# A minibinder against a FUR family regulator

The target was a FUR family transcriptional regulator from Actinomycetota, the putative iron response regulator IRR: MSGMDAPTVTGSADEQLVARLRGAGLRVTPQRLALHRLLAGTPRHVTAEALLREAAGDLPGLALPTVYSTLELFAELGLVRRVAAPGAARYDTNPSPHDHFTCTGCGALIDLDTSAGRAAATRAAEGAGHAVDAATVVVSGRCANCLASAN

The starting minibinder had 71 residues: LNIRIYFARRRIFVFVRRDGVLRPFRFPADVDGDDDQPEEVQAPIRVRQRGRDYRVRFRFRGREYEVRFRL

In silico complex, binder last:
């Protein structure tokens, strides 16, 4: 007999995930709860590989594709947000919109308030007759530290 | 060059490993499932490369798929 029992719900982070999963008609599973618990707390950026390493003690046998699919599910549910930046896929556990400046000189990733720019892009797309699900601003260049060092 | 392809939750995940570096790509798919376990494509995949652009074809559950990505 396989372990088909419903997972134990033990905290407010669990309650948030359960509400989102059931509202979407999706199953509550121990893996989903365990991974979500690791993302609770202080907002941060995480890769699937980092999350896999953090989960190894609690979820032996967990594979990277499973972590990726779970992070994508959480993004669909609004619990995390995909970071629009070059390089490895990252997820922000703060789902509030914000964007980044990427320095081409040193690789620094600097938070930006881009709400005005996202609003303008949304209006342009809606004016052309499209429905907008999301807007993201990507800014690249040389950061202030790199510009100061060039002098 | 190693390519592995998984289906999970209306997504195709393509993991490409080159020189020890793993690059994940994701694409939409209309495949049922609320499974915690991604299902790996076991059928042969066909890969065509033009420069840094790749076109990958494969079958899954009786359907033909094609995805494109750049490394």
């Amino acid at each position: 007999m396989s372990g088909m029992d419903a997972p134990t719900v033990t905290g407010s982070a669990d309650e948030q995930l359960v509400a989102r999963l059931r509202g979407a008609g999706l199953r509550v599973t121990p893996q989903r709860l365990a991974l979500h618990r690791l993302l609770a707390g202080t907002p941060r950026h995480v890769t699937a590989e980092a999350l896999l390493r953090e989960a190894a003690g609690d979820l032996p046998g967990l594979a990277l594709p499973t972590v990726y699919s779970t992070l994508e599910l959480f993004a669909e549910l609004g619990l995390v947000r995909r970071v629009a930046a070059p390089g490895a896929a990252r997820y922000d556990t703060n789902p509030s919109p914000h964007d980044h400046f990427t320095c081409t000189g040193c690789g620094a990733l600097i938070d930006l308030d881009t709400s005005a720019g996202r609003a303008a892009a949304t209006r342009a797309a809606e004016g052309a007759g499209h429905a907008v699900d999301a807007a993201t601003v990507v800014v690249s260049g040389r950061c202030a530290n790199c510009l100061a060092s060039a002098n | 060059l190693n390519i592995r392809i998984y289906f999970a939750r209306r997504r195709i995940f393509v993991f490409v490993r080159r020189d020890g570096v793993l690059r994940p790509f994701r694409f939409p798919a209309d495949v049922d499932g609320d499974d915690d376990q991604p299902e790996e494509v076991q059928a042969p995949i066909r890969v065509r490369q033009r420069g840094r652009d790749y076109r990958v074809r494969f079958r899954f559950r009786g359907r033909e798929y094609e995805v494109r990505f750049r490394l």

The target site centred on a helical patch containing Pro65, Tyr68 and Ser69, flanked by acidic Glu72 and Glu76 and basic Arg27 and Arg32. Binder Tyr6, Phe13, Phe15, Pro24 and Pro38 covered the patch. Binder Arg9, Arg11 and Arg26 paired with the glutamates, and Asp34 and Asp36 with the arginines.

All structures and binding effects here were computed, not measured. Each design was built from, and compared with, the parent, meaning the best design up to that point.

## The patch around target Pro65 and Tyr68

With tyrosine in place of Phe15 and phenylalanine in place of Asp35, the binder's predicted affinity decreased. Phe15 had rested against target Pro65 and Tyr68, while Asp35 had grazed target Arg27 and Arg32. No reliable pose emerged to distinguish the cost of an added hydroxyl from that of a lost charge.

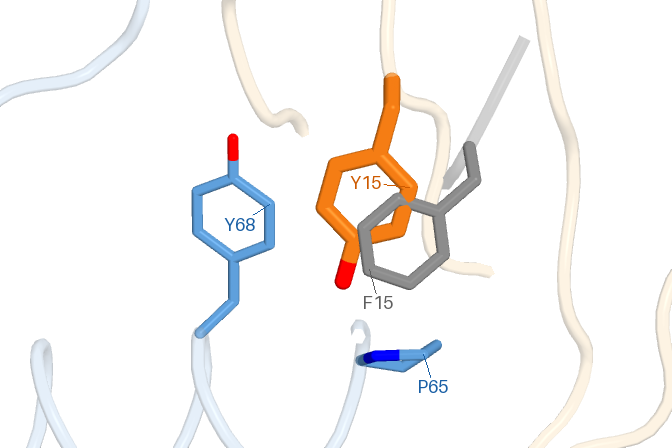
Tyrosine in place of Phe15 beside target Pro65 and Tyr68, with the old side chain gray, the new one orange and target residues blue. The close-ups each come from a single predicted structure, whose polar contacts are dashed; a bond that most other predictions lack is treated as absent in the text.

The design with arginine in place of Phe15 and tryptophan in place of Leu22 was predicted to engage the target less strongly. The original strand residues had covered target Leu64, Pro65 and Tyr68. Charge or extra bulk may have suited that nonpolar surface poorly, though the new pose was uncertain.

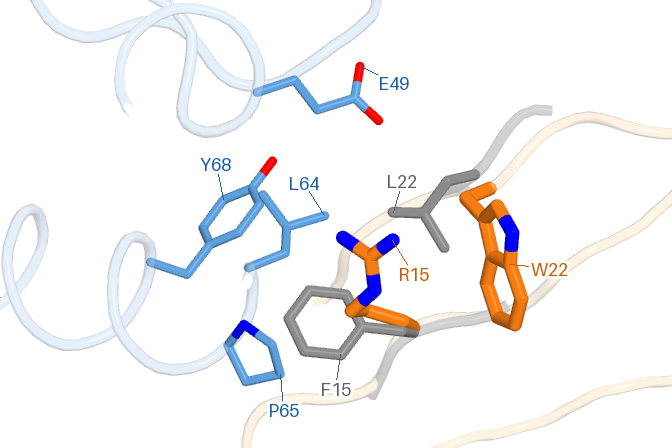
Arginine in place of Phe15 and tryptophan in place of Leu22, overlaid on the earlier pose near target Leu64, Pro65 and Tyr68.

Glutamate in place of Tyr6 and phenylalanine in place of Pro38 left the modelled hold looser. Both original residues had leaned on target Pro65, and Pro38 also on Thr66. Disturbing that cover was a plausible cause, but the binder could not be placed reliably.

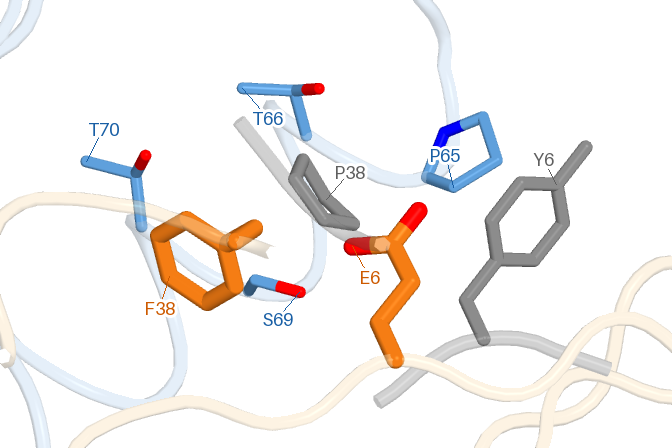
Phenylalanine in place of Pro38 and glutamate in place of Tyr6, near target Pro65 and Thr66.

Introducing isoleucine in place of Phe13 and lysine in place of Arg23 greatly raised predicted affinity. Ile13, on the second strand, kept the contacts with target Tyr68 and Ser69, while position 23 had no lasting contact before or after. Binder Asp35 settled against target Ser69, and Asp36 gained packing on target Arg32 and a backbone hydrogen bond to Gln31. The smaller isoleucine may have let this loop approach, although neither mutation was isolated. Both were carried forward.

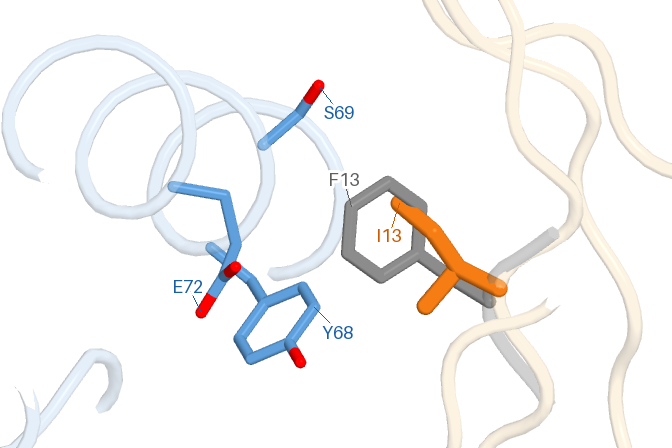
Isoleucine in place of Phe13, near target Tyr68, Ser69 and Glu72.

## The acidic flank and the periphery

Following tyrosine in place of Arg26, predicted affinity increased. On the third strand, Arg26 had formed a salt bridge with target Glu72 but sat near the like charge of target Arg82. Tyrosine lay against both and hydrogen-bonded to target Tyr91, although positions 13 and 26 lost contact with target Tyr68. Reduced repulsion and new packing probably outweighed the losses. This design became the parent.

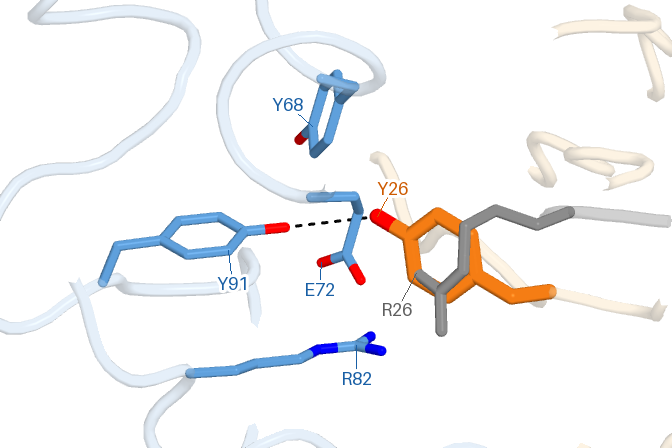
Tyrosine in place of Arg26, among target Tyr68, Glu72, Arg82 and Tyr91.

With glutamine in place of Arg11, computed engagement faded sharply. The neutral amide could not replace this second-strand arginine's salt bridge to target Glu76, and no dependable pose was found. The bridge seemed important in this parent.

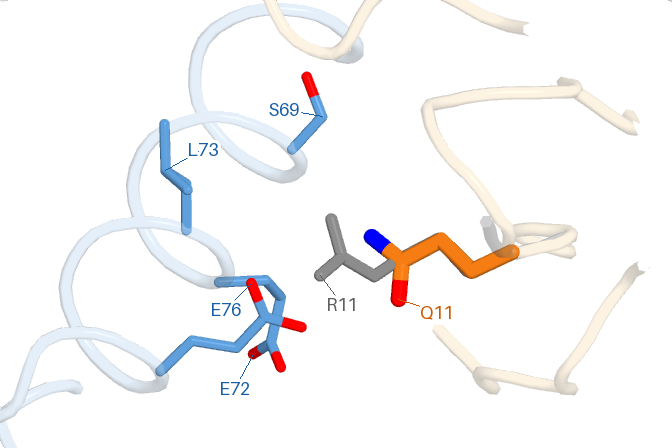
Glutamine in place of Arg11, overlaid on the earlier pose near target Glu72 and Glu76.

Serine in place of Ala43 left the predicted hold about as it was. Neither side chain at this loop position made sustained contact with the target, and the mutation was not kept.

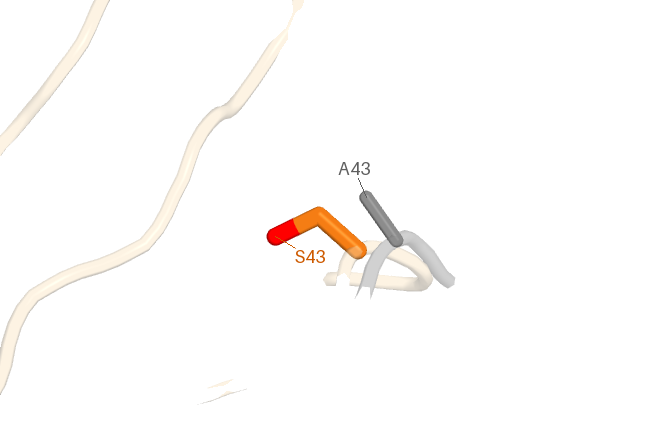
Serine in place of Ala43, with no target residue close enough to draw.

Introducing glutamate in place of Leu22 greatly lowered expected affinity. In the parent, this third-strand leucine had lain against target Tyr68. Glutamate gave up that contact and sat near target Glu49, which probably repelled it.

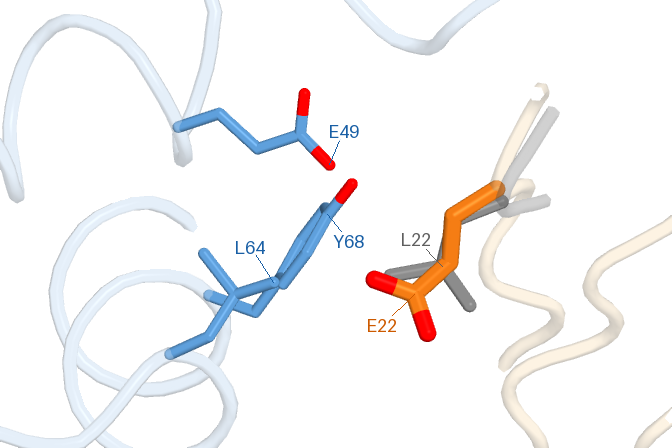
Glutamate in place of Leu22, near target Glu49, Leu64 and Tyr68.

## The binder's first strand and adjoining loop

Predicted affinity decreased with glycine in place of Arg9. The loop arginine had touched target Leu26 and paired with Glu76, whereas glycine only brushed Ser69. Binder Ala8 and Arg11 gained hydrogen bonds to target Ser69, but Asp35 lost its contacts there and Asp34 lost its salt bridge to target Arg27. The new bonds apparently did not compensate.

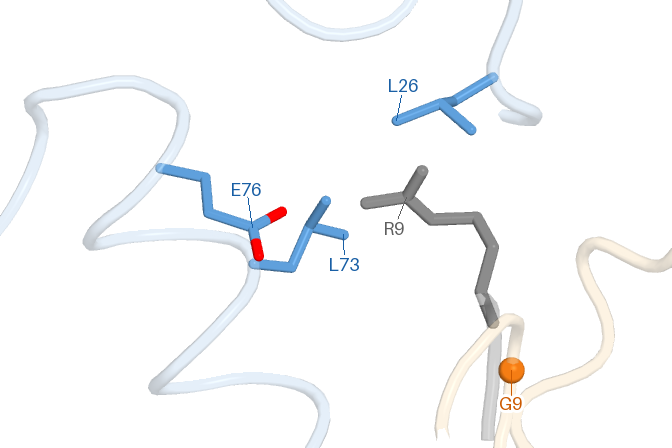
Glycine in place of Arg9, near target Leu26, Leu73 and Glu76.

The design with serine in place of Tyr6 was predicted to engage far more weakly. The first-strand ring had rested on target Pro65, a commonly favorable pairing. Serine was probably too small to substitute, though its pose remained unresolved.

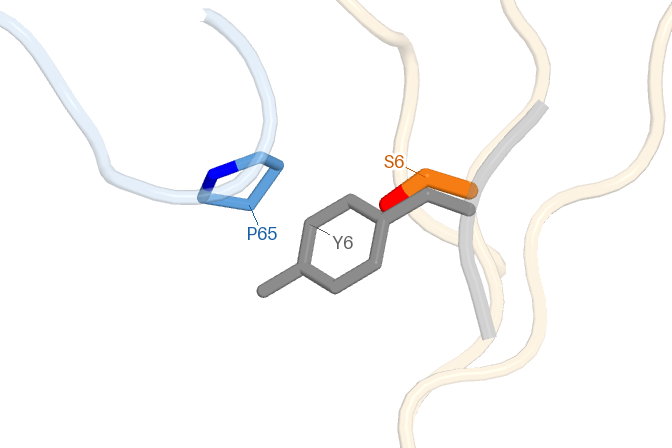
Serine in place of Tyr6, beside target Pro65.

## The binder's sheet and acidic loop

Glutamine in place of Arg11, phenylalanine in place of Tyr26 and lysine in place of Asp35 left the modelled hold tighter. Gln11 traded the salt bridge with target Glu76 for packing and a hydrogen bond at Glu72. Phe26 lost the bond to target Tyr91 but added Tyr68 and Ala89 to its contacts. Lys35 released target Ser69 and only skimmed Arg27 and Arg32.

Elsewhere, binder Arg9, Ile13 and Asp34 gained packing, while Asp36 lost some contact. All three mutations were carried forward. Since Gln11 alone had been strongly unfavorable, its effect evidently depended on the accompanying mutations, and none could be credited individually.

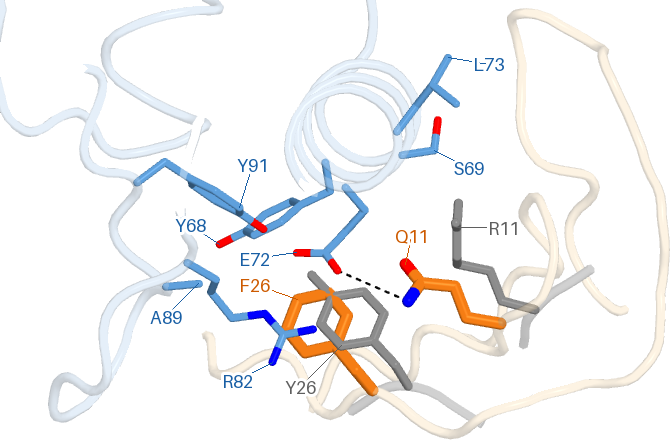
Phenylalanine in place of Tyr26 and glutamine in place of Arg11, near target Tyr68, Glu72, Arg82 and Ala89.

Introducing glutamine in place of Arg9, glycine in place of Asp34 and glutamate in place of Asp36 greatly lowered predicted affinity. Gly34 lost the aspartate's salt bridges and hydrogen bonds with target Arg27 and Arg32. The longer Glu36 left target Thr29, Gln31 and Arg32 to pair with Arg27. Gln9 hydrogen-bonded to target Arg32 instead of pairing with Glu76. This sparser network probably accounted for the decline.

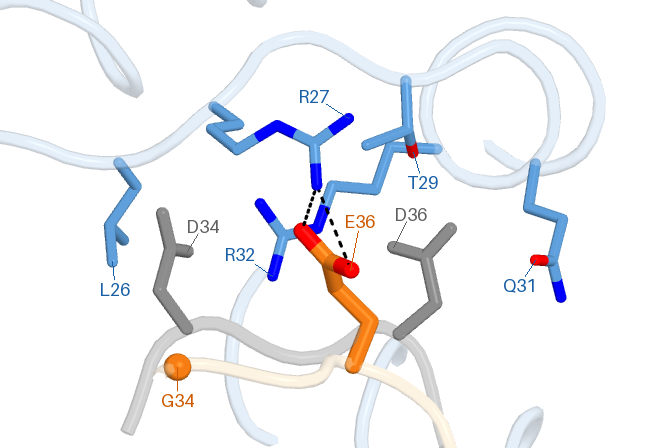
Glutamate in place of Asp36 and glycine in place of Asp34, near target Arg27, Thr29 and Arg32.

Following glycine in place of Arg9 and isoleucine in place of Phe26, computed affinity decreased steeply. The mutations removed both the charge paired with target Glu76 and the ring spanning target Tyr68, Glu72, Arg82 and Ala89. Either loss could have mattered, and no trustworthy pose remained.

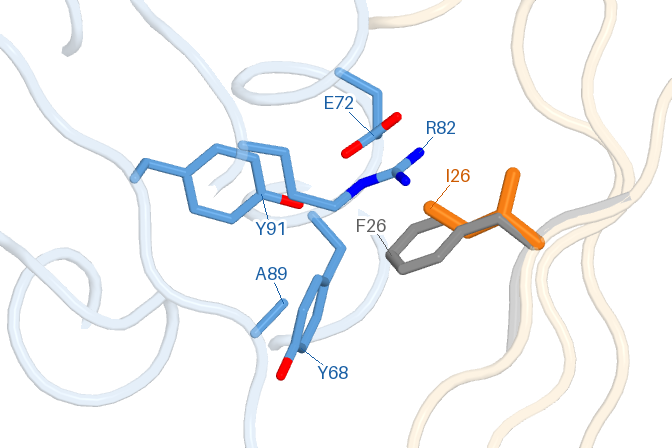
Isoleucine in place of Phe26, overlaid on the earlier pose near target Tyr68, Glu72 and Arg82.

With phenylalanine in place of Tyr6, phenylalanine in place of Lys23 and arginine in place of Phe26, predicted engagement faded greatly. Tyr6 had covered target Pro65, and Lys23 had scarcely reached target Gly87. Arg26 may have restored repulsion from target Arg82, but the binder's placement was too uncertain to tell.

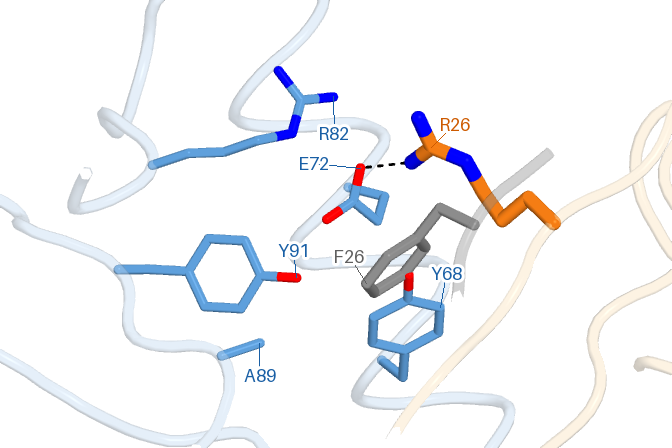
Arginine in place of Phe26, near target Tyr68, Glu72 and Arg82.

Valine in place of Leu22, tyrosine in place of Phe26 and glutamine in place of Lys35 left the expected hold much looser. Leu22 and Lys35 had made only glancing contacts in the parent, and Tyr26 had been accommodated earlier. The old contacts did not explain so large a drop, and the new pose was unreliable.

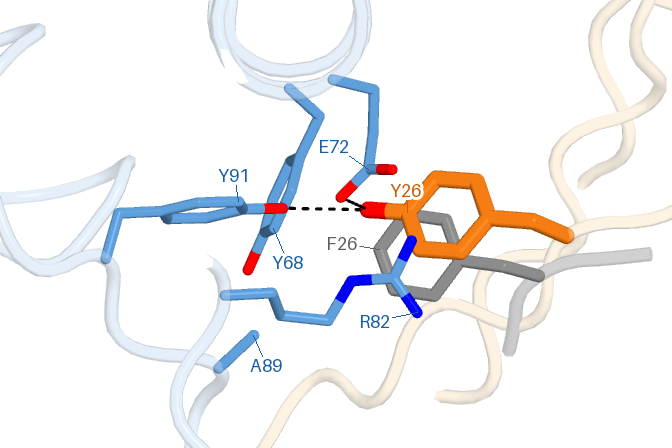
Tyrosine in place of Phe26, near target Tyr68, Arg82, Ala89 and Tyr91.

Introducing tryptophan in place of Arg9, methionine in place of Leu22 and aspartate in place of Lys35 sharply lowered predicted affinity. Trp9 lay against target Leu26, Leu73 and Glu76 but offered no salt bridge. Met22 reached target Leu64 and Tyr68, while position 35 stayed marginal. Binder Phe26 slipped off target Arg82 and Ala89, and Ile13 off Tyr68, so the added packing seemed a poor exchange.

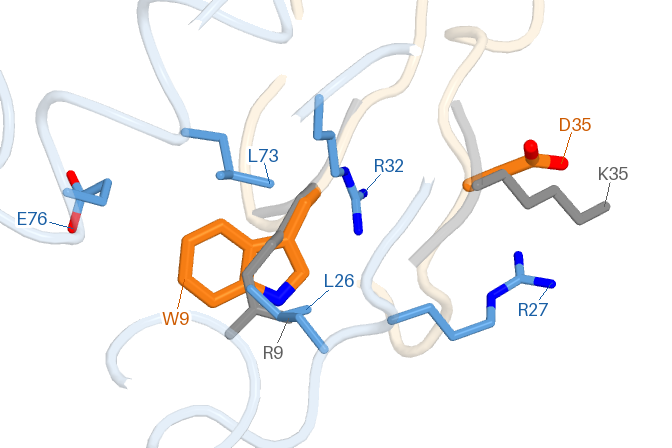
Tryptophan in place of Arg9 and aspartate in place of Lys35, near target Leu26, Arg32 and Glu76, with the old binder overlaid on the new pose.

Modelled affinity decreased greatly with arginine in place of Tyr6 and glycine in place of Arg9. The binder adopted a different pose, in which Arg6 left target Pro65 to pair with Glu72, close to the positive Arg82. Gly9 only grazed target Pro65 and Tyr68. The original residues may together have helped orient the binder.

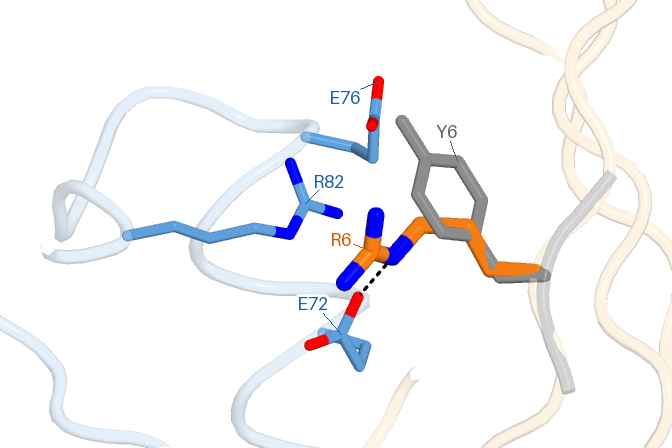
Arginine in place of Tyr6, near target Glu72, Glu76 and Arg82, with the old binder overlaid on the new pose.

The design with phenylalanine in place of Leu22, alanine in place of Pro24 and arginine in place of Gln37 was predicted to engage far less strongly. Phe22 settled against target Leu64 and Tyr68, Ala24 still met Tyr68, and position 37 still brushed Thr66. Binder Arg9 lost packing on target Glu76, and Asp34 lost a backbone hydrogen bond to target Arg32. These modest shifts did not fully explain the result.

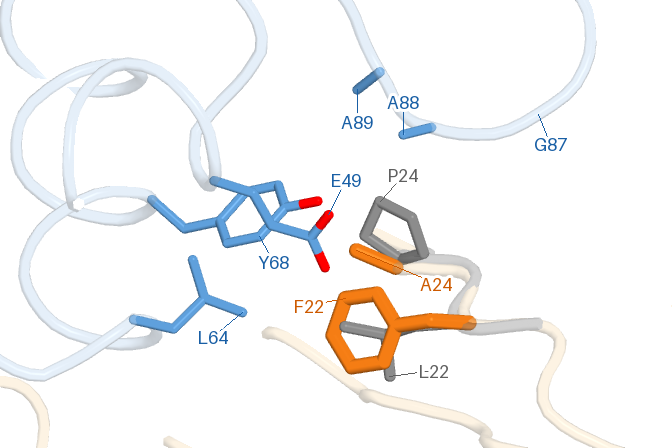
Phenylalanine in place of Leu22 and alanine in place of Pro24, near target Leu64 and Tyr68.

Glutamate in place of Lys23 and asparagine in place of Asp36 left the predicted hold looser. Glu23 rested on target Gly87, and binder Gln37 gained a hydrogen bond to target Thr66. Asn36, however, lost the salt bridge to target Arg32 and the hydrogen bond to Thr29. Its missing charge was a likely cause, though not tested alone.

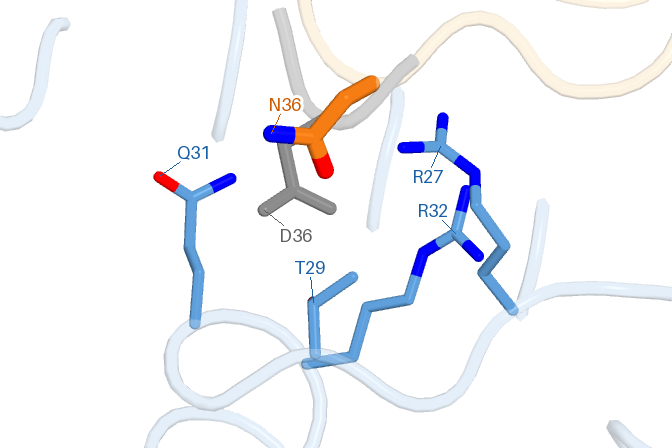
Asparagine in place of Asp36, near target Arg27, Thr29, Gln31 and Arg32.

## The whole interface

The best design carried Gln11, Ile13, Lys23, Phe26 and Lys35. It was predicted to bind far better than the starting binder, with a confidently modelled interface.

Its sequence was: LNIRIYFARRQIIVFVRRDGVLKPFFFPADVDGDKDQPEEVQAPIRVRQRGRDYRVRFRFRGREYEVRFRL

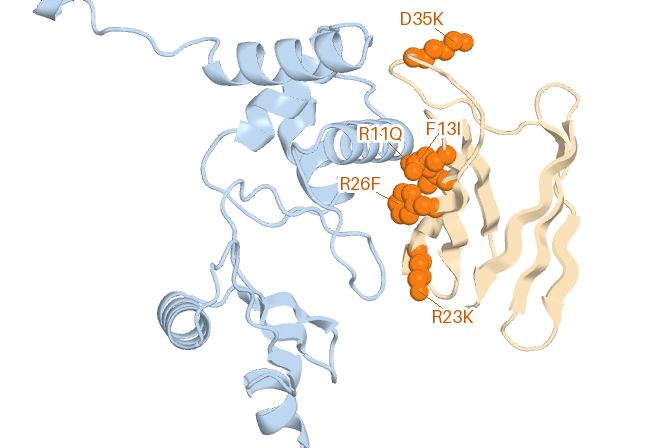
The final complex, with the target pale blue, the binder pale orange and side chains that differ from the start as orange spheres.

The predictions favored a largely nonpolar centre over target Pro65 and Tyr68, supplied by binder Tyr6, Ile13, Phe15, Pro24 and Pro38. At binder position 26 they favored an uncharged aromatic ring, able to lie against both target Glu72 and Arg82. Around this centre they favored complementary charges: binder Arg9 against target Glu76, and the short acids Asp34 and Asp36 against the target's Arg27 and Arg32 patch. Glutamine at position 11 was favored only in the design that also brought Phe26 and Lys35.

The clearest changes to avoid, each tested alone, were shrinking Tyr6 to serine, stripping the side chain from Arg9 and placing an acid at binder position 22 near target Glu49. Combined mutations also argued, less directly, against altering Phe15 or those two aspartates, or removing the ring at position 26. Extra packing at the margins brought no predicted benefit in designs that gave up established salt bridges or hydrogen bonds.